Edits to a minibinder against a bacterial PhnB-like domain-containing protein

The starting design was an 86-residue helical minibinder that laid its first two helices across a helix and the adjoining strand of its target, a bacterial PhnB-like domain-containing protein. Every structure and binding effect described here was computed, not measured.

Target sequence: MQSTSTCLWFDNQALEAATFYVSLLPDSRILDTKFYLEGGPQPAGSVLTVQFLLAGTEYLALNGGPHFKFSPAISIVVYCDTQPEIDALWRKLLEGGQPSQCGWLTDKHGLSWQIVPRPFLKLMNSKDTAASQRAFAAMMQMTKLDIAVLQKAYDGT

Starting design: SMAAAVRRFKREVIRSARILRKNREPGSPDARATLRSLLEILRSLVRAYRREPGHDEEEIERILREVKREIRDFDDPDGSLSRILD

In silico complex, binder last:
């Protein structure tokens, strides 16, 4: 069966970045590390790729040199159940990063993330369109998402 | 050179151990699995370096002691992480 993975391009910090990412979420660990061989564009024995799991999904971190930068056109979405989970993950990712709107942020490597509460998704899947629109409007006014504030907007309170 | 590769990867292992300790609870199975993977790689690099004529055994022993010190406070209840480098 054919399969896929996602490659994240770094200048030279792939192992540091992968280790940081696997430290943030459960079911996350480094699976394998590969090295540049003789005759390549980097010294033989320097890290080429790091294969890792992040919340059960496979990724590949590549030390590809300074040729590319991350764009918010691609992001990692993390679904959280509780406000403490959101707050802890937001705080850790924000170290050296930048907050954005609507639960978005970029980390210290420029990678984009969305920290999304599952309770908010339930509000958006409601048949009560007016209530959902109030929760959506509240979300549009936030950086880090706050479940209680979103719920109050939904409820009309 | 193999000596340079060992020195470079030693720094990576130490940095990784510090990152894991900062963000994971003691005894995390995933953090231990990450450290085991990295330590097994370091062991392989050290073994390759030791096969080279003129390898610096004193430098190797310092590197291994430094890594073992760095992971000592990480939850290693049966000593299995440290023994990878023996």
């Amino acid at each position: 069966m054919q399969s896929t993975s996602t490659c994240l391009w770094f200048d030279n910090q792939a192992l540091e970045a992968a280790t940081f990412y696997v430290s943030l979420l459960p079911d996350s660990r480094i699976l394998d590390t590969k090295f540049y061989l003789e005759g390549g564009p980097q010294p033989a024995g320097s890290v080429l790729t790091v294969q890792f799991l992040l919340a059960g999904t496979e990724y590949l971190a590549l030390n590809g040199g300074p040729h590319f930068k991350f764009s918010p056109a691609i992001s990692i979405v993390v679904y959280c159940d509780t406000q403490p989970e959101i707050d802890a993950l937001w705080r850790k990712l924000l170290e050296g990063g930048q907050p954005s709107q609507c639960g978005w942020l970029t980390d210290k490597h420029g990678l984009s993330w969305q920290i999304v509460p599952r309770p908010f998704l339930k509000l958006m899947n409601s048949k009560d369109t007016a209530a959902s629109q109030r929760a959506f409007a509240a979300m549009m006014q936030m950086t880090k998402l706050d479940i209680a504030v979103l719920q109050k907007a939904y409820d009309g309170t | 050179s193999m000596a340079a590769a060992v020195r470079r990867f030693k720094r990576e292992v130490i940095r990784s151990a510090r990152i894991l300790r900062k963000n994971r609870e003691p005894g995390s199975p995933d953090a231990r699995a990450t450290l085991r993977s990295l330590l097994e790689i370091l062991r392989s690099l050290v073994r390759a370096y030791r096969r080279e004529p003129g390898h610096d055994e004193e430098e190797i022993e310092r590197i291994l002691r430094e890594v073992k010190r760095e992971i000592r406070d990480f939850d290693d209840p049966d000593g299995s992480l440290s023994r990878i480098l023996d």

On binder helix 1, Phe9 sat among target Leu15, Phe35 and Val47. Binder Glu12, Ser16, Ile19, Leu20 and Asn23 followed the target helix from Leu15 to Ser23, while binder Arg15 and Lys22 formed salt bridges with target Glu16 and Glu95. On helix 2, binder Asp30, Thr34 and Ile41 tracked the target from Asp27 to Phe35. Each variant was compared with the parent sequence, meaning the best design up to that point.

Leucine in place of binder Phe9 was predicted to impair binding. The aromatic ring had touched target Leu15, Phe35 and Val47, whereas leucine held no lasting contact. It was probably too small to span this hydrophobic patch.

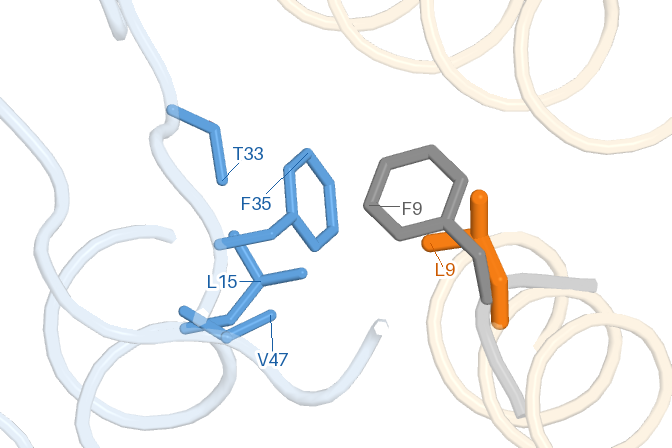
Leucine (orange, new) in place of binder Phe9 (gray, old), with target Leu15, Phe35 and Val47 in blue. These views use one predicted model apiece and draw its polar contacts as dashes; the text counts only contacts that most of the models share.

Tyrosine in place of binder Ser37, with leucine in place of Ile41, left predicted binding about unchanged. Serine had only grazed target Ile30; tyrosine lay against Ile30 and Asp32 and hydrogen-bonded to Thr33. Leucine kept the contacts with target Thr33 and Phe35. Two losses may have offset the gains: binder Asp30's salt bridge to target Arg29 and binder Thr34's hydrogen bond to target Ile30. Neither edit was kept.

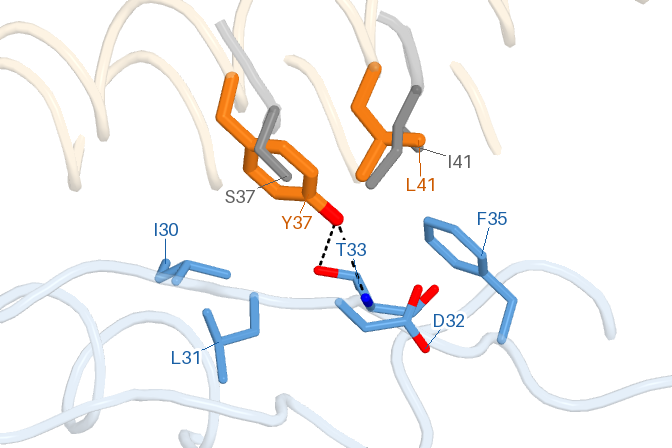
Tyrosine and leucine in place of binder Ser37 and Ile41, with target Ile30, Asp32, Thr33 and Phe35.

With phenylalanine in place of binder Leu20, the modelled interaction became much weaker. The ring retained leucine's contacts with target Thr19 and Ser23 and added Val22, but binder Asp30 again lost its salt bridge. The extra bulk may have disturbed how the helices sat.

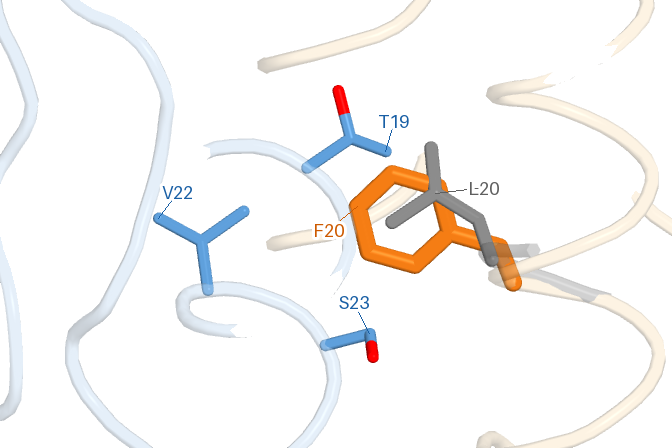
Phenylalanine in place of binder Leu20, with target Thr19, Val22 and Ser23.

Phenylalanine in place of binder Ile41 was expected to reduce affinity. It met the same target residues, Thr33 and Phe35, while a backbone hydrogen bond between binder Asn23 and target Lys92 disappeared. The ring possibly shifted the binder without finding new partners.

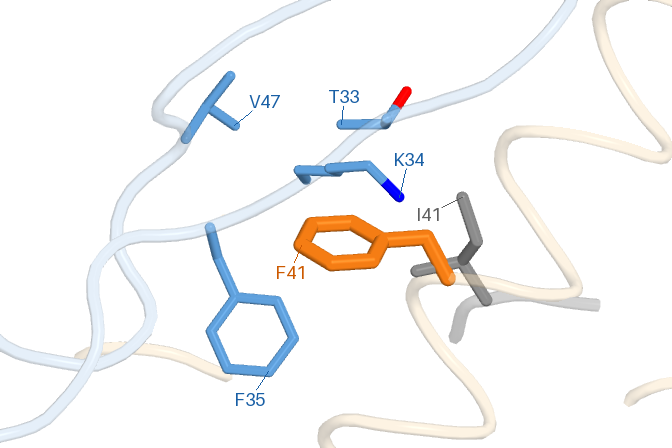
Phenylalanine in place of binder Ile41, with target Thr33 and Phe35.

Aspartate in place of binder Ser16 was predicted to be very damaging. Serine had nestled against target Thr19 and hydrogen-bonded to it, and the variant had no reliable placement. A carboxylate is costly to bury and cannot donate a hydrogen bond, which may explain the result.

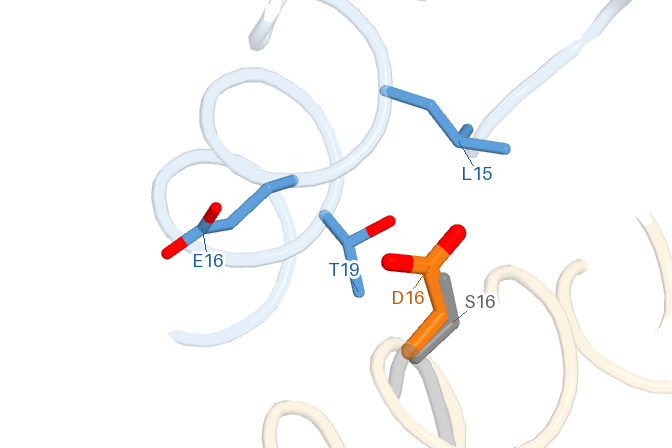
Aspartate in place of binder Ser16, overlaid on the parent's pose, with target Leu15, Glu16 and Thr19.

Isoleucine in place of binder Thr34 sharply reduced predicted binding. Threonine had touched target Ile30 and hydrogen-bonded to its backbone; with isoleucine, the binding mode became uncertain. Both side chains branch at the beta carbon, so the lost hydroxyl or added bulk was the likely cause.

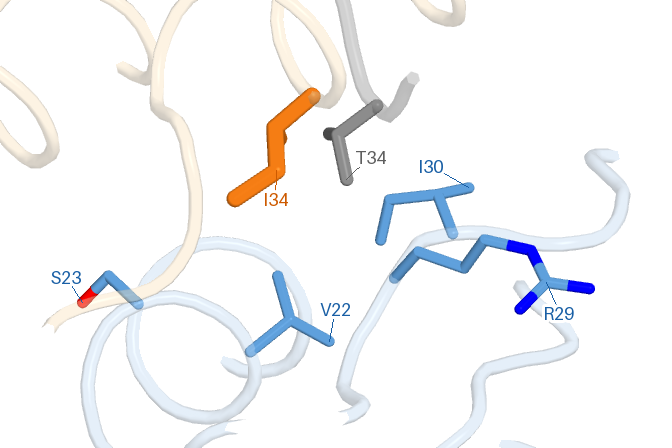
Isoleucine in place of binder Thr34, with target Arg29 and Ile30.

Isoleucine in place of binder Thr34, now with leucine in place of Ile41, was also predicted to impair binding severely. The former contacts with target Ile30, Thr33 and Phe35 gave way to an unresolved arrangement. The edit at position 34 had been enough to do this alone.

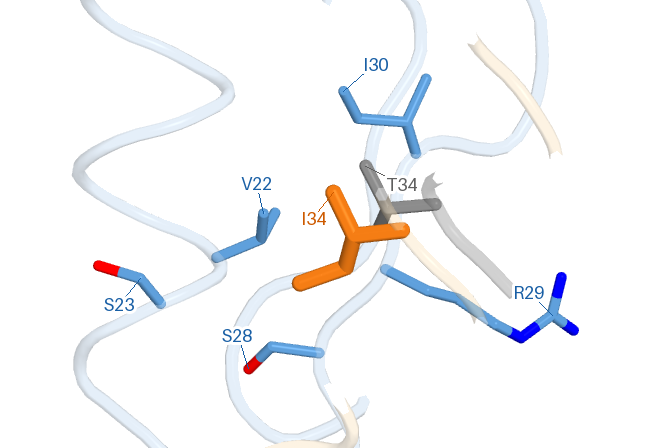
Isoleucine in place of binder Thr34 in the paired variant, with target Ser28, Arg29 and Ile30.

Lysine in place of binder Glu12 was expected to reduce affinity greatly. Glutamate had rested on target Leu15, and the variant found no dependable position. That contact did not explain the loss, although another positive charge between binder Arg8 and Arg15 may have been unfavorable.

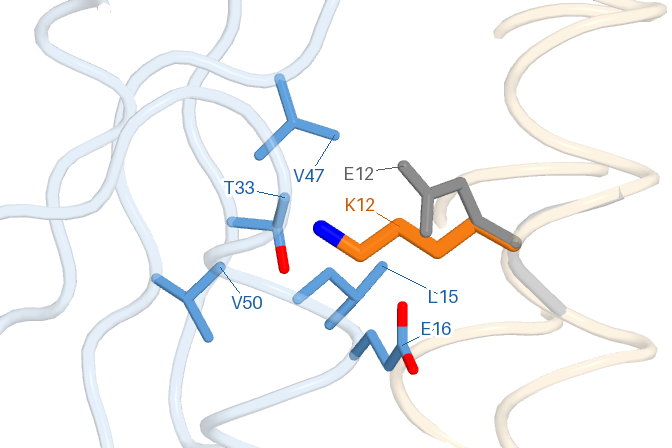
Lysine in place of binder Glu12, overlaid on the parent's pose, with target Leu15 and Glu16.

Glutamate in place of binder Arg15, with valine in place of Arg24, was predicted to be tolerated, with no clear gain. The salt bridge to target Glu16 became a pairing of like charges. Valine still touched target Ser23 but lacked arginine's hydrogen bond to the Leu25 backbone. The contacts did not show why this cost so little, and the parent sequence stayed.

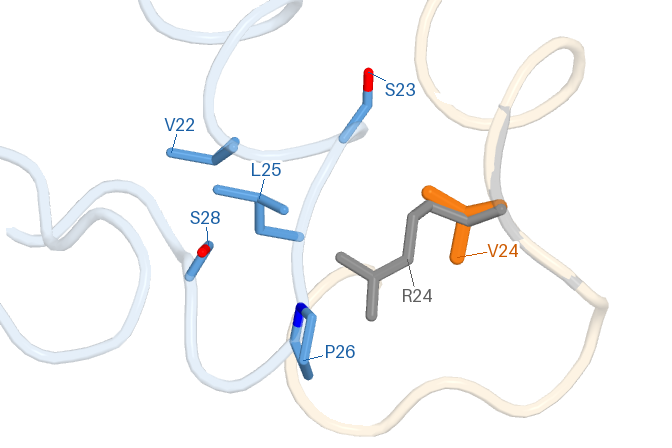
Valine in place of binder Arg24, with target Ser23 and Leu25.

Valine in place of binder Glu12, with threonine in place of Asp30, made the modelled interaction far weaker. Glutamate had contacted target Leu15, while aspartate had bonded to the backbone of target Asp27 and Ser28 and paired with Arg29. Neutral threonine could not supply that salt bridge, but the complex was poorly defined and neither edit could be singled out.

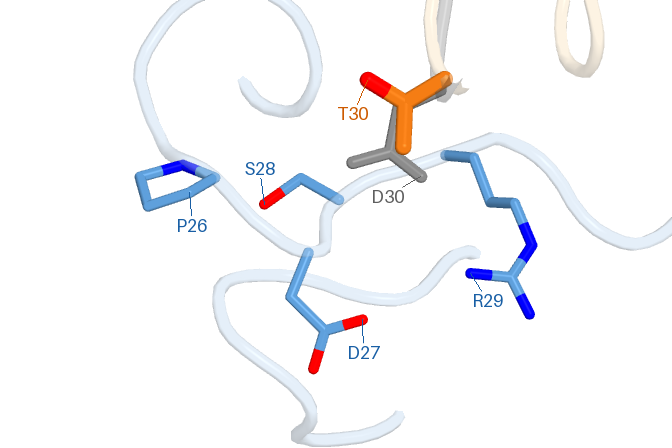
Threonine in place of binder Asp30, overlaid on the parent's pose, with target Asp27, Ser28 and Arg29.

Lysine in place of binder Leu20, with arginine in place of Lys22, was predicted to be highly damaging. No trustworthy pose emerged. Arginine could in principle have preserved the salt bridge to target Glu95, so placing a charge where leucine had covered target Thr19 and Ser23 was the likelier, though unproven, cause.

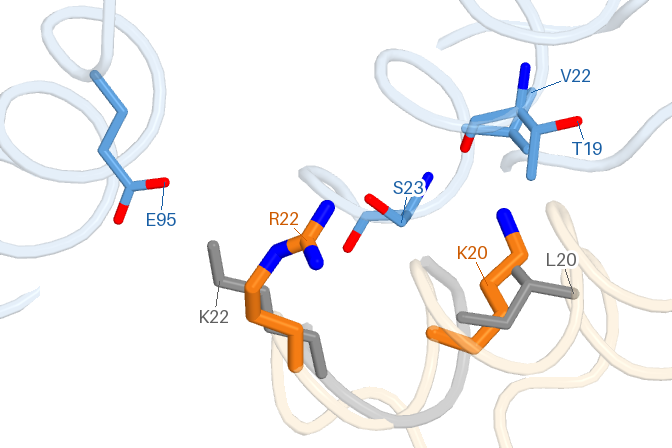
Lysine and arginine in place of binder Leu20 and Lys22, overlaid on the parent's pose, with target Thr19, Ser23 and Glu95.

With serine in place of binder Ile19, predicted binding fell steeply. Isoleucine had covered target Thr19 and Phe20, and the variant could not be placed with confidence. A small polar residue presumably could not replace that nonpolar surface.

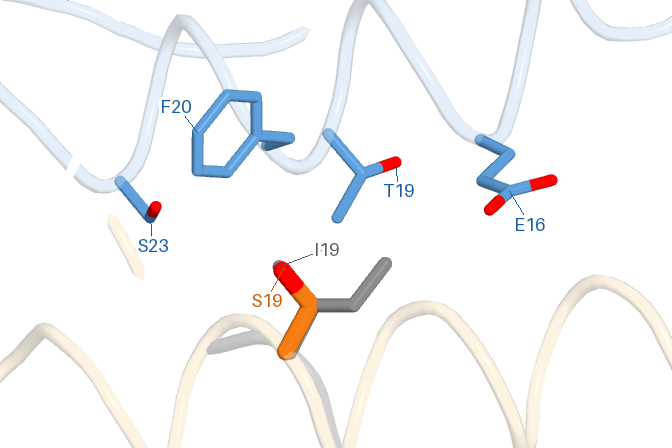
Serine in place of binder Ile19, with target Thr19 and Phe20.

Glutamate in place of binder Asn23 was predicted to impair binding heavily. It gained contact with target Phe20 but lost the hydrogen bond to target Ser23 and approached target Glu95, where repulsion probably counted against it. Binder Arg15 also lost its salt bridge.

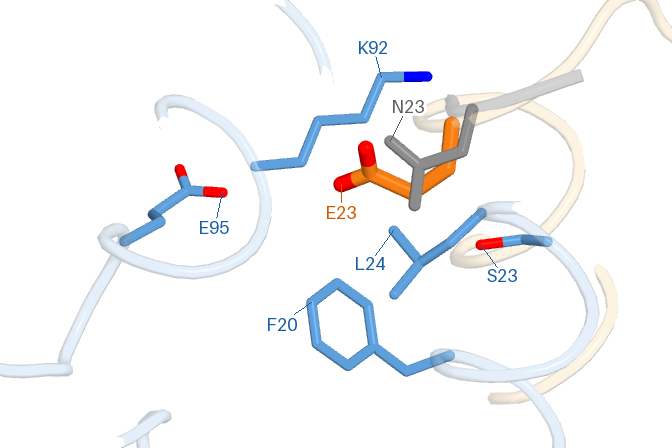
Glutamate in place of binder Asn23, with target Phe20, Ser23 and Glu95.

Glutamate in place of binder Ser37 was predicted to improve binding. Where serine had brushed target Ile30, glutamate lay near the like charge of target Asp32, and binder Asn23 lost its backbone hydrogen bond to target Lys92. These contacts did not account for the gain. The variant became the parent sequence.

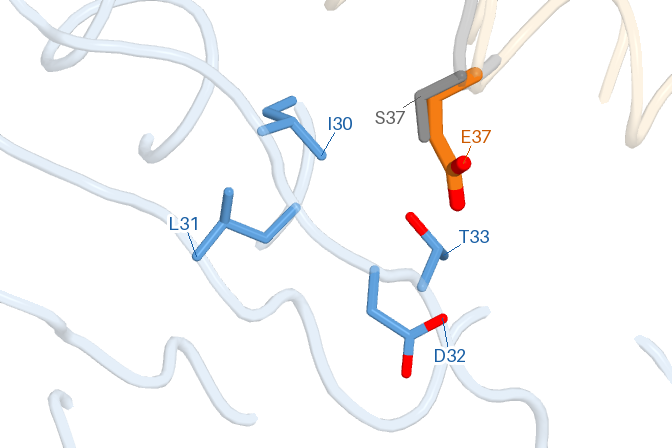
Glutamate in place of binder Ser37, with target Ile30 and Asp32.

Valine in place of binder Arg24, with aspartate in place of Glu59, was expected to reduce affinity drastically. In this parent, arginine had touched target Ser23 and bonded to the backbone of Val22 and Leu25, while binder Glu59, on helix 3, had no persistent target contact. The variant's placement was uncertain, and the effects of the two edits could not be separated.

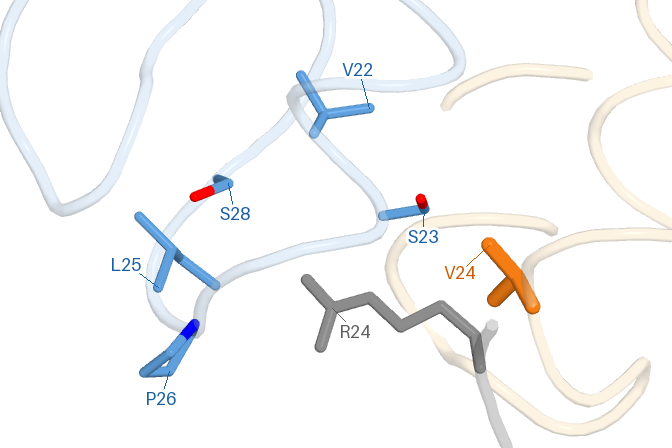
Valine in place of binder Arg24, with target Val22, Ser23 and Leu25.

Threonine in place of binder Arg8 greatly weakened the modelled interaction. Arginine had reached target Ser46, whereas threonine made no stable contact, perhaps being too short to reach that loop.

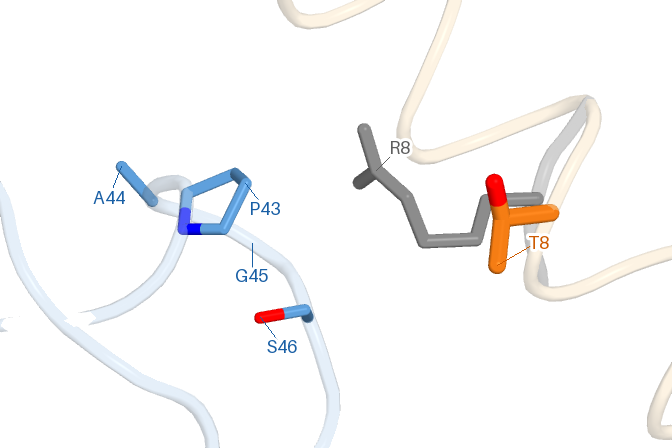
Threonine in place of binder Arg8, with target Gly45 and Ser46.

Valine in place of binder Arg24, with alanine in place of Ile41, was expected to enhance affinity. Valine gave up the backbone hydrogen bonds but stayed on target Ser23, and alanine kept target Phe35 while losing Thr33. Binder Ala5, Phe9 and Glu37 gained contacts with target Gly45, Thr33 and Ile30, respectively. The smaller side chains may have let the helices settle closer, though neither edit was isolated. Both entered the parent sequence.

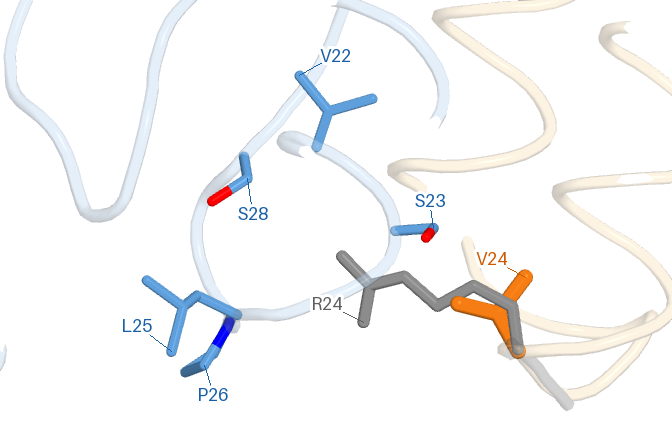
Valine in place of binder Arg24, with target Val22, Ser23, Leu25 and Pro26.

Valine in place of binder Ala41 was predicted to be severely damaging. Alanine had sat against target Phe35, and the variant had no well-defined pose. A branched side chain may have crowded the new arrangement, although isoleucine and leucine had fitted in earlier backgrounds, so size alone was no explanation.

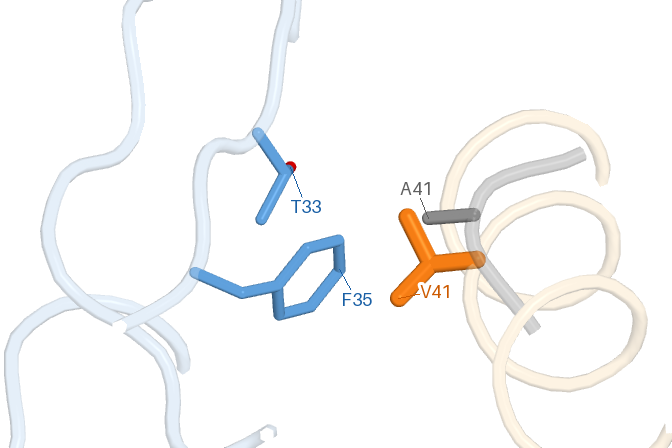
Valine in place of binder Ala41, with target Thr33 and Phe35.

The best design carried valine in place of Arg24, glutamate in place of Ser37 and alanine in place of Ile41. Its predicted binding was far better than the starting design's, and its interface was modelled with confidence. Binder Glu37 now lay along target Ile30, Leu31 and Asp32 and hydrogen-bonded to the Thr33 backbone.

Final design: SMAAAVRRFKREVIRSARILRKNVEPGSPDARATLRELLEALRSLVRAYRREPGHDEEEIERILREVKREIRDFDDPDGSLSRILD

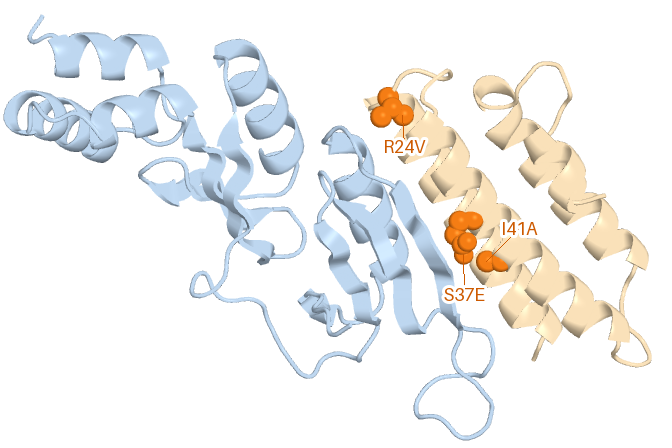
The final complex, with the target pale blue, the binder pale orange and side chains that differ from the start as orange spheres.

On binder helix 1, the predictions favored an aromatic Phe9 in the target's hydrophobic patch, aliphatic Ile19 and Leu20 against the target helix, and neutral hydrogen-bonding Ser16 and Asn23 facing target Thr19 and Ser23. They also favored keeping binder Glu12 and Arg8, although the latter's contact was absent from the final interface. On helix 2, they favored Thr34 and Glu37, polar side chains able to bond to the backbone of the target strand. Binder Asp30 at target Arg29, Val24 at target Ser23 and Ala41 at target Phe35 completed the preferred design, with the caveat that positions 24 and 30 were only edited in pairs and Val24 gave mixed results. The changes predicted to be worth avoiding in the binder were acids at 16 or 23, lysine at 12, shorter side chains at 8, 9 or 19, isoleucine at 34, phenylalanine at 20 or 41, and valine at 41 in the final background.